Refining a minibinder against a Pseudomonas YfbU family protein

The binder covers a largely helical surface of a YfbU family protein from Pseudomonas, where aromatic and aliphatic side chains lie among charged and polar ones, with loops alongside. The binder is a helical protein of 72 residues. All structures and binding changes described here are computed, not measured in the lab.

Target sequence: MEKLTVTMLCQIYAKLGIEDGLDPELVEQAVNSDSMWVLGWAYPMMFPEIETPDEVIFVGNVFDMFSFIGAGYAELSPADKARVDDSTPHAEAWLTFAGYDGNNEGEYLSIANTMVNRLDRFTEFSDVANKNSHCPSIERYARMYAAFDPIRQNLVMRSMTADEIIQVIREAIHPDNR

Starting binder: SPEREEAEFIARRVRRAANNPPRAEEFIEKLTKALTPKQAAALAKFLAETGAELGLPVNDDQERELVDLLLQ

Predicted complex (target, then binder):
Amino acid sequence: MEKLTVTMLCQIYAKLGIEDGLDPELVEQAVNSDSMWVLGWAYPMMFPEIETPDEVIFVGNVFDMFSFIGAGYAELSPADKARVDDSTPHAEAWLTFAGYDGNNEGEYLSIANTMVNRLDRFTEFSDVANKNSHCPSIERYARMYAAFDPIRQNLVMRSMTADEIIQVIREAIHPDNR
Amino acid sequence: SPEREEAEFIARRVRRAANNPPRAEEFIEKLTKALTPKQAAALAKFLAETGAELGLPVNDDQERELVDLLLQ
């Protein structure tokens, strides 16, 4: 009932060409896919009380982490880049967003795609927003983010240092294999 | 110039924060506490110059208003 009513209003709105209102395709996606957080992110002044689900918070936090790592790494001296590259096995793989497992992490993959391709957020990841990691990624990202979160709180007017990047990417390796 | 480069860095950091609404308000609060008047003026000038290049000119009163908002 509520979803049908909203869908009909969106179709009428689009037909009337009302430009300073809601994007009817985005409203239709939010209602039909049960993803109301999309409206909260797209129209925060209109929907200030729509809370962001924990899974969406996680995907946003993971994108933030890799954005900071990528920007920080790019600013490092050649010597500091070498320190990061040599700090842990497969360091270059852990410096970049690897996607989510399409078979077992499909909700997170869908959220990531929506952020980048529907909401134009984190668009630096547009070429990897639908990337299937073919392996479990959520636990690895959670370990990395646990190290990143206290560092993040100090990143107001500076980039990450080499030591801070190493601290985060080291967590990509499962504790049993360190 | 060093002032322009710092303003560009801060502008990029603000844009990054806008990507992630749950974190954006937290960052803006930290930024306003950390900005000096000189940094705020440099950032407002950078935004005004960028806006003018995009066809969105900002007059001197609007630029001053931006500085005041950044220092809140």

At the start, the binder's first helix lies against the target's Phe68, Arg121, Phe122 and the loop from Leu155 to Arg158. Its second helix runs from the target's Trp41 past Arg152 to Val156. Each round alters the working design, the best so far, and its substitutions are carried forward only if predicted binding improves.

Round 1 makes the substitution P22Y, and binding is likely weaker than that of the starting design. The binder's Pro22, near the start of the second helix, rests on the target's Trp41 and Thr52. Tyrosine leans on the target's Ile57 instead, and the binder shifts, gaining a salt bridge from its Arg23 to the target's Asp149 but losing that arginine's hydrogen bond to the target's Asn61. The large ring may be hard to accommodate here.

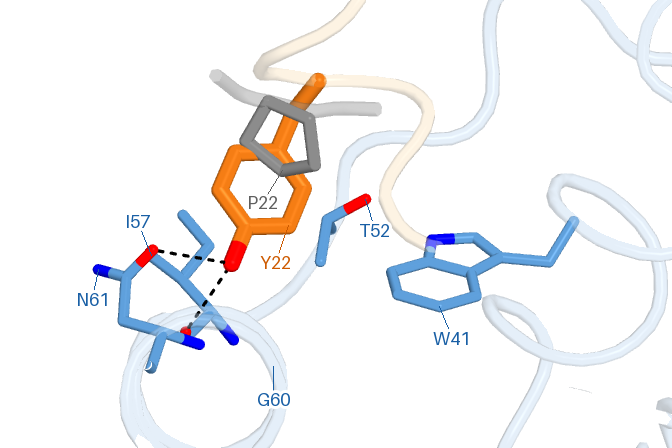
P22Y beside the target's Trp41, Thr52 and Ile57, with the old side chain gray, the new one orange and target residues blue. Dashes in these pictures mark polar contacts in a single prediction; only those that persist from model to model count as bonds in the text.

Round 2 combines N20K, L35P and Q39S, giving a large loss of predicted affinity. No reliable pose emerges. In the working design, the binder's Asn20 sits between the first two helices, against the target's Gly60 and Phe122, and hydrogen-bonds to the target's Asp64. The binder's Gln39 touches the target's Met157, which its Leu35 only grazes. Lysine may be too long for the asparagine's site, or proline may distort the backbone; the effects cannot be separated.

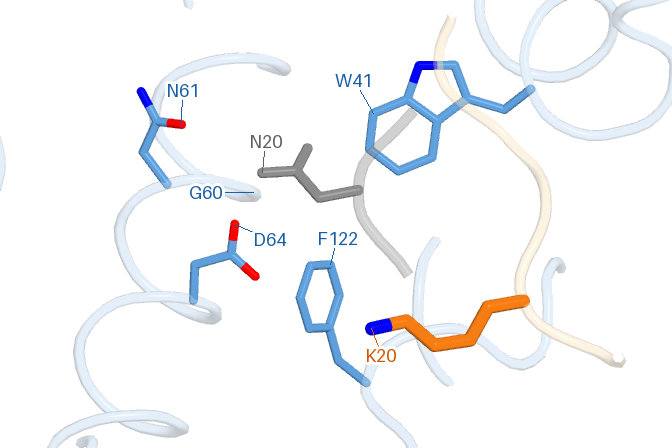
N20K laid onto the earlier pose, near the target's Gly60, Asn61, Asp64 and Phe122.

Round 3 tries R16F, R23F and L35W, and the computed strength of binding shrinks sharply. Again the binder has no dependable placement. Its Arg16 had hydrogen-bonded to the target's Ser67, and its Arg23 to the target's Asn61 and Tyr145. Phenylalanine side chains cannot make these bonds, a plausible cause, although the bulky tryptophan in the loop may also contribute.

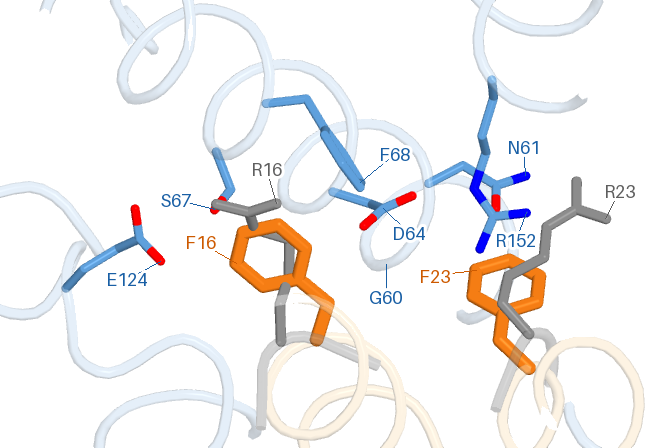
R23F and R16F with target residues including Asn61, Ser67, Phe68 and Arg152.

Round 4 introduces L54Y, and modeling suggests that the binder gains affinity. Neither leucine nor tyrosine at this loop position touches the target consistently. The pose moves, but the contacts do not explain the gain. Tyr54 enters the working design.

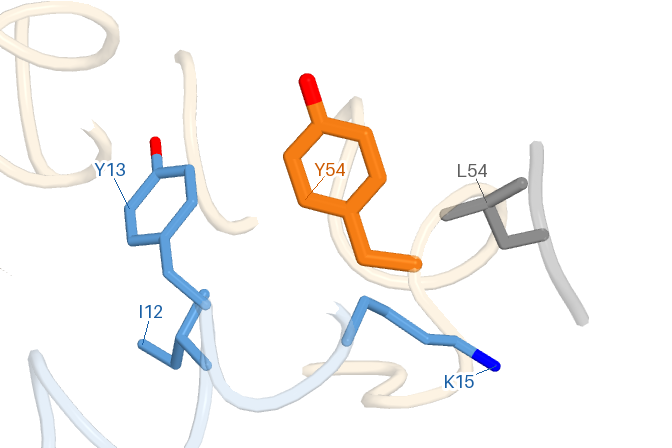
L54Y with the old binder laid onto the new pose, near the target's Ile12, Tyr13 and Lys15.

Round 5 brings N19T, T32I and L69D, and binding is likely far weaker than that of the working design. Threonine keeps the contacts of the binder's Asn19 with the target's Phe122, including a hydrogen bond to its backbone, but loses Arg121 next door. Aspartate gives up the nonpolar contact of the binder's Leu69 with the target's Leu4 and Met8, while binder position 32 stays out of steady contact. As the pose shifts, the binder's Asn20 and Glu26 lose their links to the target's Asp64 and Arg152. These scattered losses could together account for the drop.

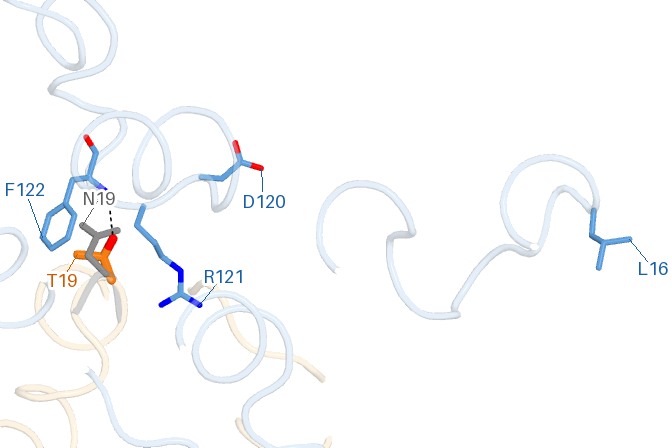
N19T near the target's Asp120, Arg121 and Phe122.

Round 6 tests P21E, E29F and Y54M, with a steep fall in predicted affinity. The variant has no trustworthy pose. Of the three binder residues replaced, only Pro21 had a steady partner, the target's Trp41. Trading a compact ring on an aromatic surface for a charged, flexible side chain could be costly, but the tyrosine gained in round 4 is removed too.

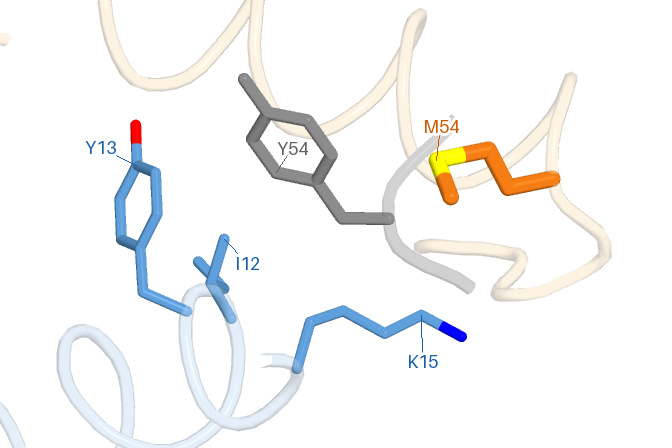
Y54M laid onto the earlier pose, near the target's Ile12, Tyr13 and Lys15.

Round 7 makes R13Q, F27D and Q72R, and the modeled strength of binding declines. The binder's Arg13 had lain on the target's Phe68 and hydrogen-bonded to the backbone of Leu155, Val156 and Arg158; glutamine hardly reaches that loop. Aspartate at binder position 27 forms a salt bridge with the target's Arg152, but gives up the phenylalanine's contact with the target's Val156. The binder's terminal residue has no steady partner either way. The pose shifts, and the new salt bridge apparently cannot repay the lost packing and hydrogen bonds.

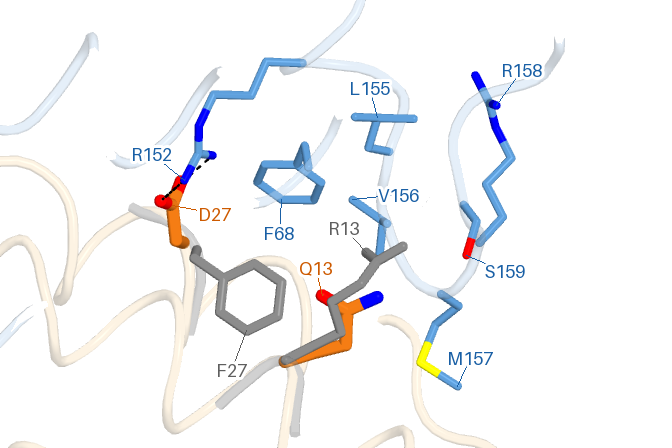
R13Q and F27D beside the target's Phe68, Arg152 and the loop from Leu155 to Ser159.

Round 8 tests I28V, and modeling suggests that the binder retains about the same affinity. In the second helix, isoleucine only brushes the target's Leu9, while valine settles against it. Both are branched and nonpolar, which may be why the exchange matters little. The working design keeps Ile28.

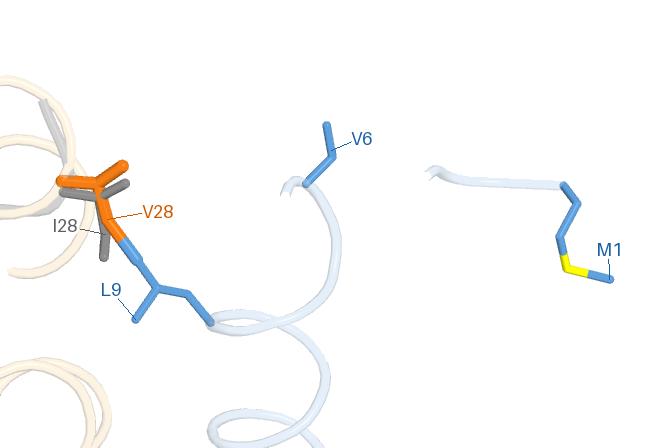
I28V near the target's Met1, Val6 and Leu9.

Round 9 combines N19L, N20K and Q72W, and binding is likely much poorer than that of the working design. No convincing pose is found. Both binder asparagines beside the target's Phe122 are gone, and leucine cannot replace the side-chain hydrogen bonding of Asn19. The binder's Gln72 had no steady contact to lose. N20K has now appeared in two variants without a reliable pose, which makes it suspect, though it is never tested alone.

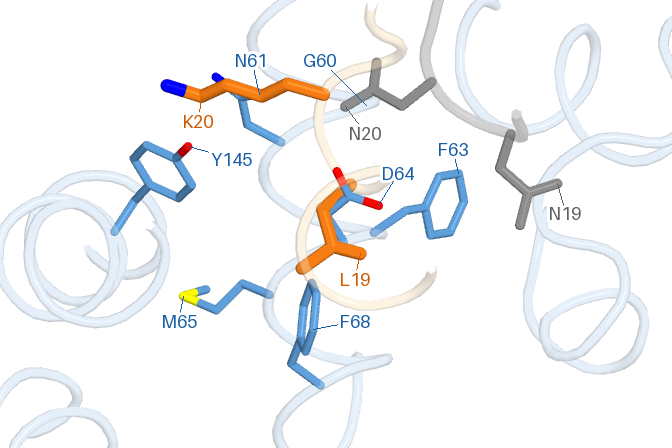
N20K and N19L with target residues including Asn61, Asp64 and Phe68.

Round 10 makes E65Q, giving a loss of predicted affinity. This removes a negative charge from the binder's fourth helix, where neither side chain contacts the target steadily. The pose shifts, but no direct interaction accounts for the result.

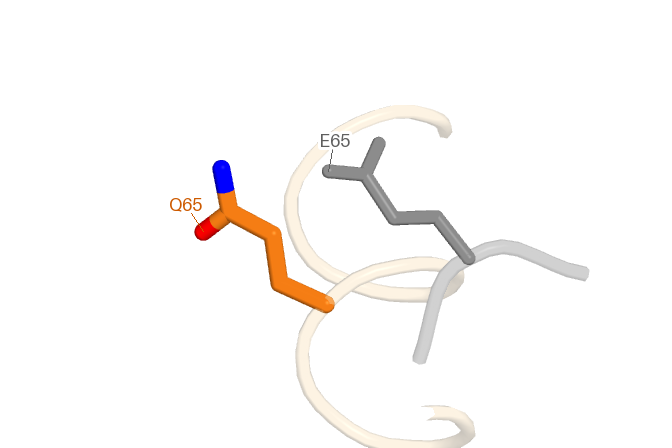
E65Q with the old binder laid onto the new pose, and no target residue close enough to be drawn.

Round 11 introduces Y54R, and the computed strength of binding grows greatly. Where tyrosine had no steady partner, arginine lies against the target's Pro44 and Met45, and the binder repositions. Its Gly55 backbone now hydrogen-bonds to the target's Arg121, while its Ala18 loses such a bond. Its Asn20 switches from the target's Asp64 to Asn61, and its Phe27 reaches the target's Phe68. The gain may come from this wider rearrangement more than from the arginine's own contacts. Arg54 is carried forward.

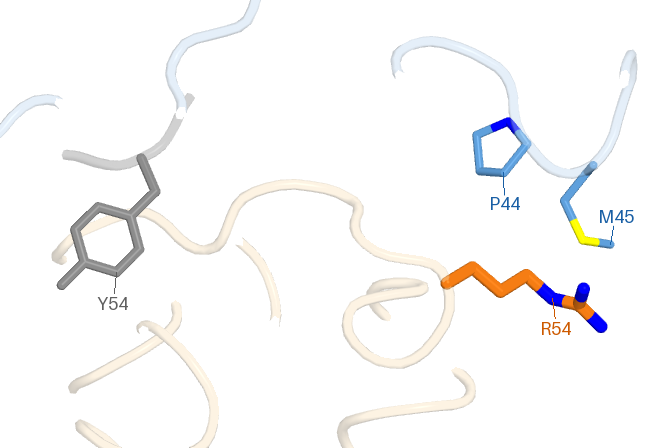
Y54R with the old binder laid onto the new pose, beside the target's Pro44 and Met45.

Round 12 tries P22N, and modeling suggests that affinity is essentially unchanged. Like tyrosine in round 1, asparagine leaves the target's Trp41 and Thr52 for Ile57. The binder's Phe27 also picks up the target's Leu155. The proline's contacts therefore seem replaceable, and size may have been the tyrosine's problem, although the working design has changed since then. Pro22 stays.

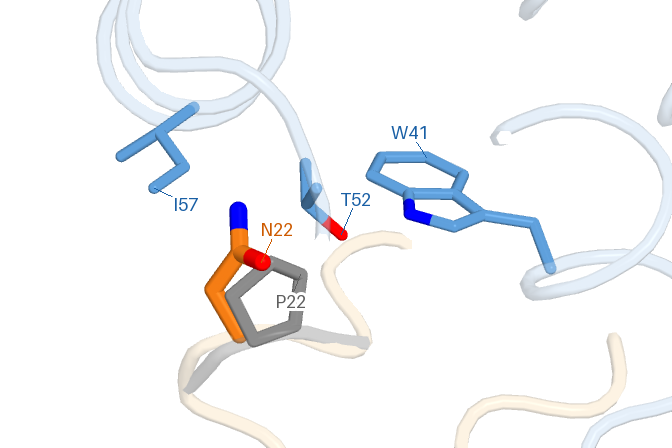
P22N beside the target's Trp41, Thr52 and Ile57.

Round 13 brings R13Q, E53D and P57A, and binding is likely stronger than that of the working design. This time the binder's Gln13 hydrogen-bonds to the backbone of the target's Leu155 and Val156. Unlike in round 7, the binder still has Phe27, which may help seat the glutamine. The binder's Ala57 touches the target's Arg121 as proline did, and position 53 remains without a steady partner. The binder's Leu31 gains the target's Met157, while its Arg54 draws back from the target's Pro44 and Met45. No single substitution can take the credit, and all three are carried forward.

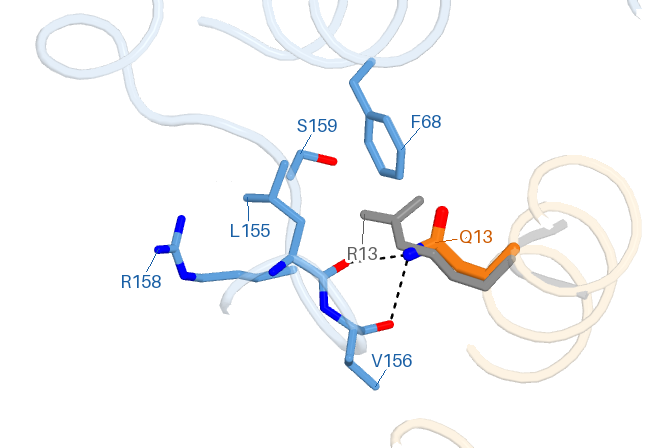
R13Q near the target's Phe68, Leu155, Val156 and Arg158.

Round 14 tests R16E, P22V and A57K, and predicted affinity falls. The binder's Val22 retains the target's Trp41 and Thr52 and adds Ile57, while its Lys57 adds a hydrogen bond to the backbone of the target's Leu119. The binder's Glu16, however, loses the arginine's contacts with the target's Ser67 and Phe68 and brings a negative charge near the target's Glu124. This charge reversal is the most plausible cause, though it is not isolated.

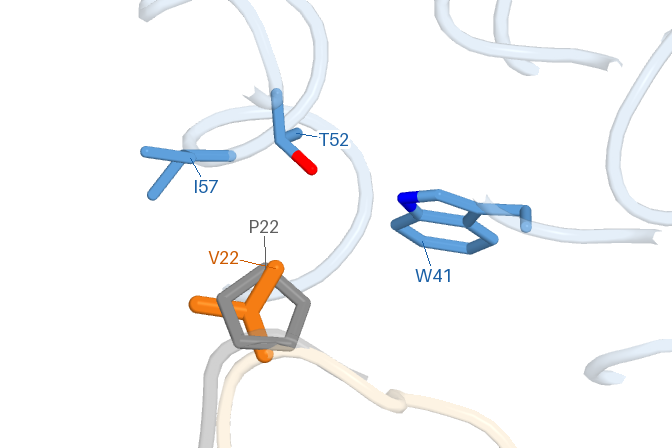
P22V beside the target's Trp41, Thr52 and Ile57.

Round 15 makes F9Y, R16K and A18V in the first helix, and the modeled strength of binding holds about level. Lysine keeps the target's Ser67 and Phe68 engaged, consistent with this site suiting a long, positive side chain. Tyrosine preserves contact with the target's Met157 and Arg158 and hydrogen-bonds to the latter's backbone, and the binder's Val18 backbone bonds to the target's Arg121. Meanwhile the binder's Gln13 loses its bonds to the target's Leu155 and Val156, so gains and losses may cancel. The working design is unchanged.

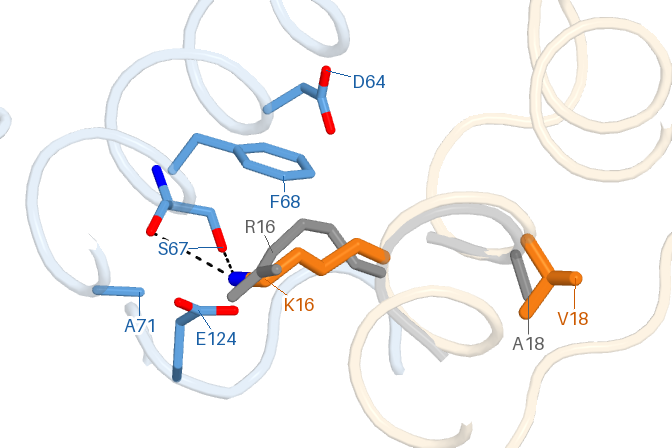
R16K and A18V with target residues including Ser67, Phe68 and Glu124.

Round 16 combines K30R, R54K and L56R, and modeling suggests that the binder keeps roughly its affinity. Arginine at binder position 30 leaves the target's Val156 and approaches the like-charged Arg152, perhaps offset by a salt bridge from the binder's Glu26 to that same residue. In the binder's loop, Lys54 touches the target's Met45, and Arg56 lies on the target's Pro44 as leucine did, so a long charged side chain can apparently supply that contact. None is kept.

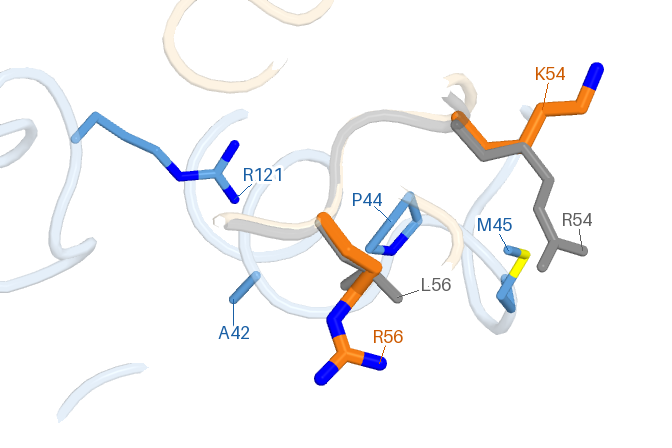
L56R and R54K near the target's Pro44, Met45 and Arg121.

Round 17 tries R54G, L56K and A57P, and binding is likely on a par with that of the working design. The binder's Lys56 and Pro57 maintain contact with the target's Pro44 and Arg121, respectively, while its Gly54 only skims Pro44. Removing the arginine side chain has little net effect in this combination, suggesting that the gain in round 11 does not rest on its direct packing. These substitutions are not carried forward.

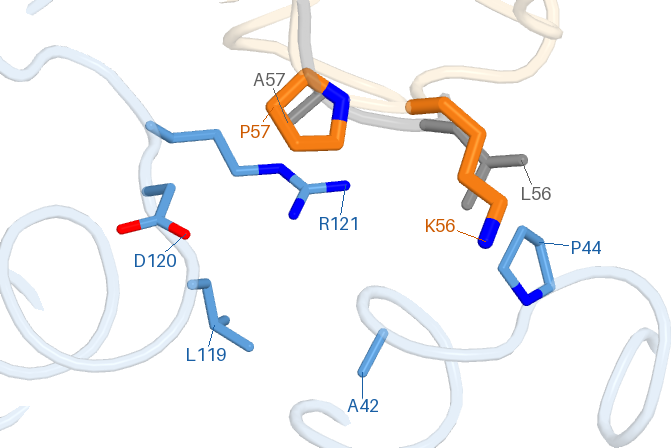
A57P and L56K near the target's Pro44, Leu119 and Arg121.

The best design is the one from round 13, carrying R13Q, E53D, L54R and P57A relative to the start. It is predicted to bind far better than the starting binder, and its interface is modeled with confidence.

Final binder: SPEREEAEFIARQVRRAANNPPRAEEFIEKLTKALTPKQAAALAKFLAETGADRGLAVNDDQERELVDLLLQ

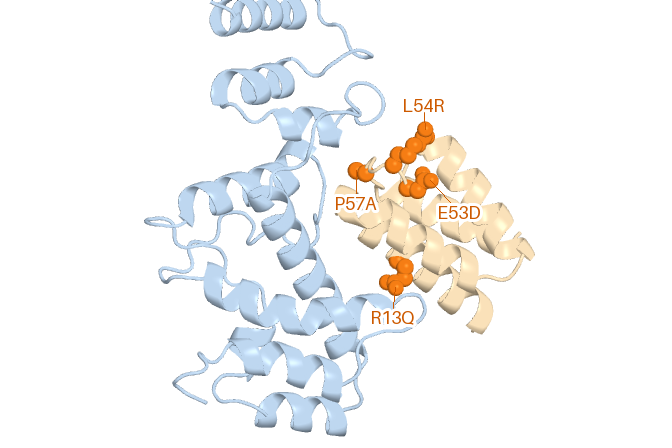
The final complex, with the target pale blue, the binder pale orange and the side chains that differ from the start as orange spheres.

For this target, the predictions favor nonpolar cover of its Val156 and Met157, supplied by the binder's Phe9, Ile10, Phe27 and Leu31, with a hydrogen-bond donor at binder position 13 facing the backbone of that loop. They favor arginine or lysine at binder position 16, beside the target's Ser67 and Phe68. The best design also keeps Asn19 and Asn20 against the target's Phe122, Pro21 on the target's Trp41, and Arg23 bonded to the target's Tyr145 and Asp149. Binder position 22 accepts a small residue, proline or asparagine. The binder's loop from 54 to 57 is best placed along the target's Pro44 and Arg121; arginine at 54 brings the largest predicted step, though the loop then tolerates varied side chains.

The predictions argue against tyrosine at binder position 22 and against E65Q, each tested alone. More tentatively, because these changes come in groups, they disfavor lysine at binder position 20, acidic residues at 16, 21, 27 or 69, replacing Asn19, and aromatic rings in place of Arg16 and Arg23.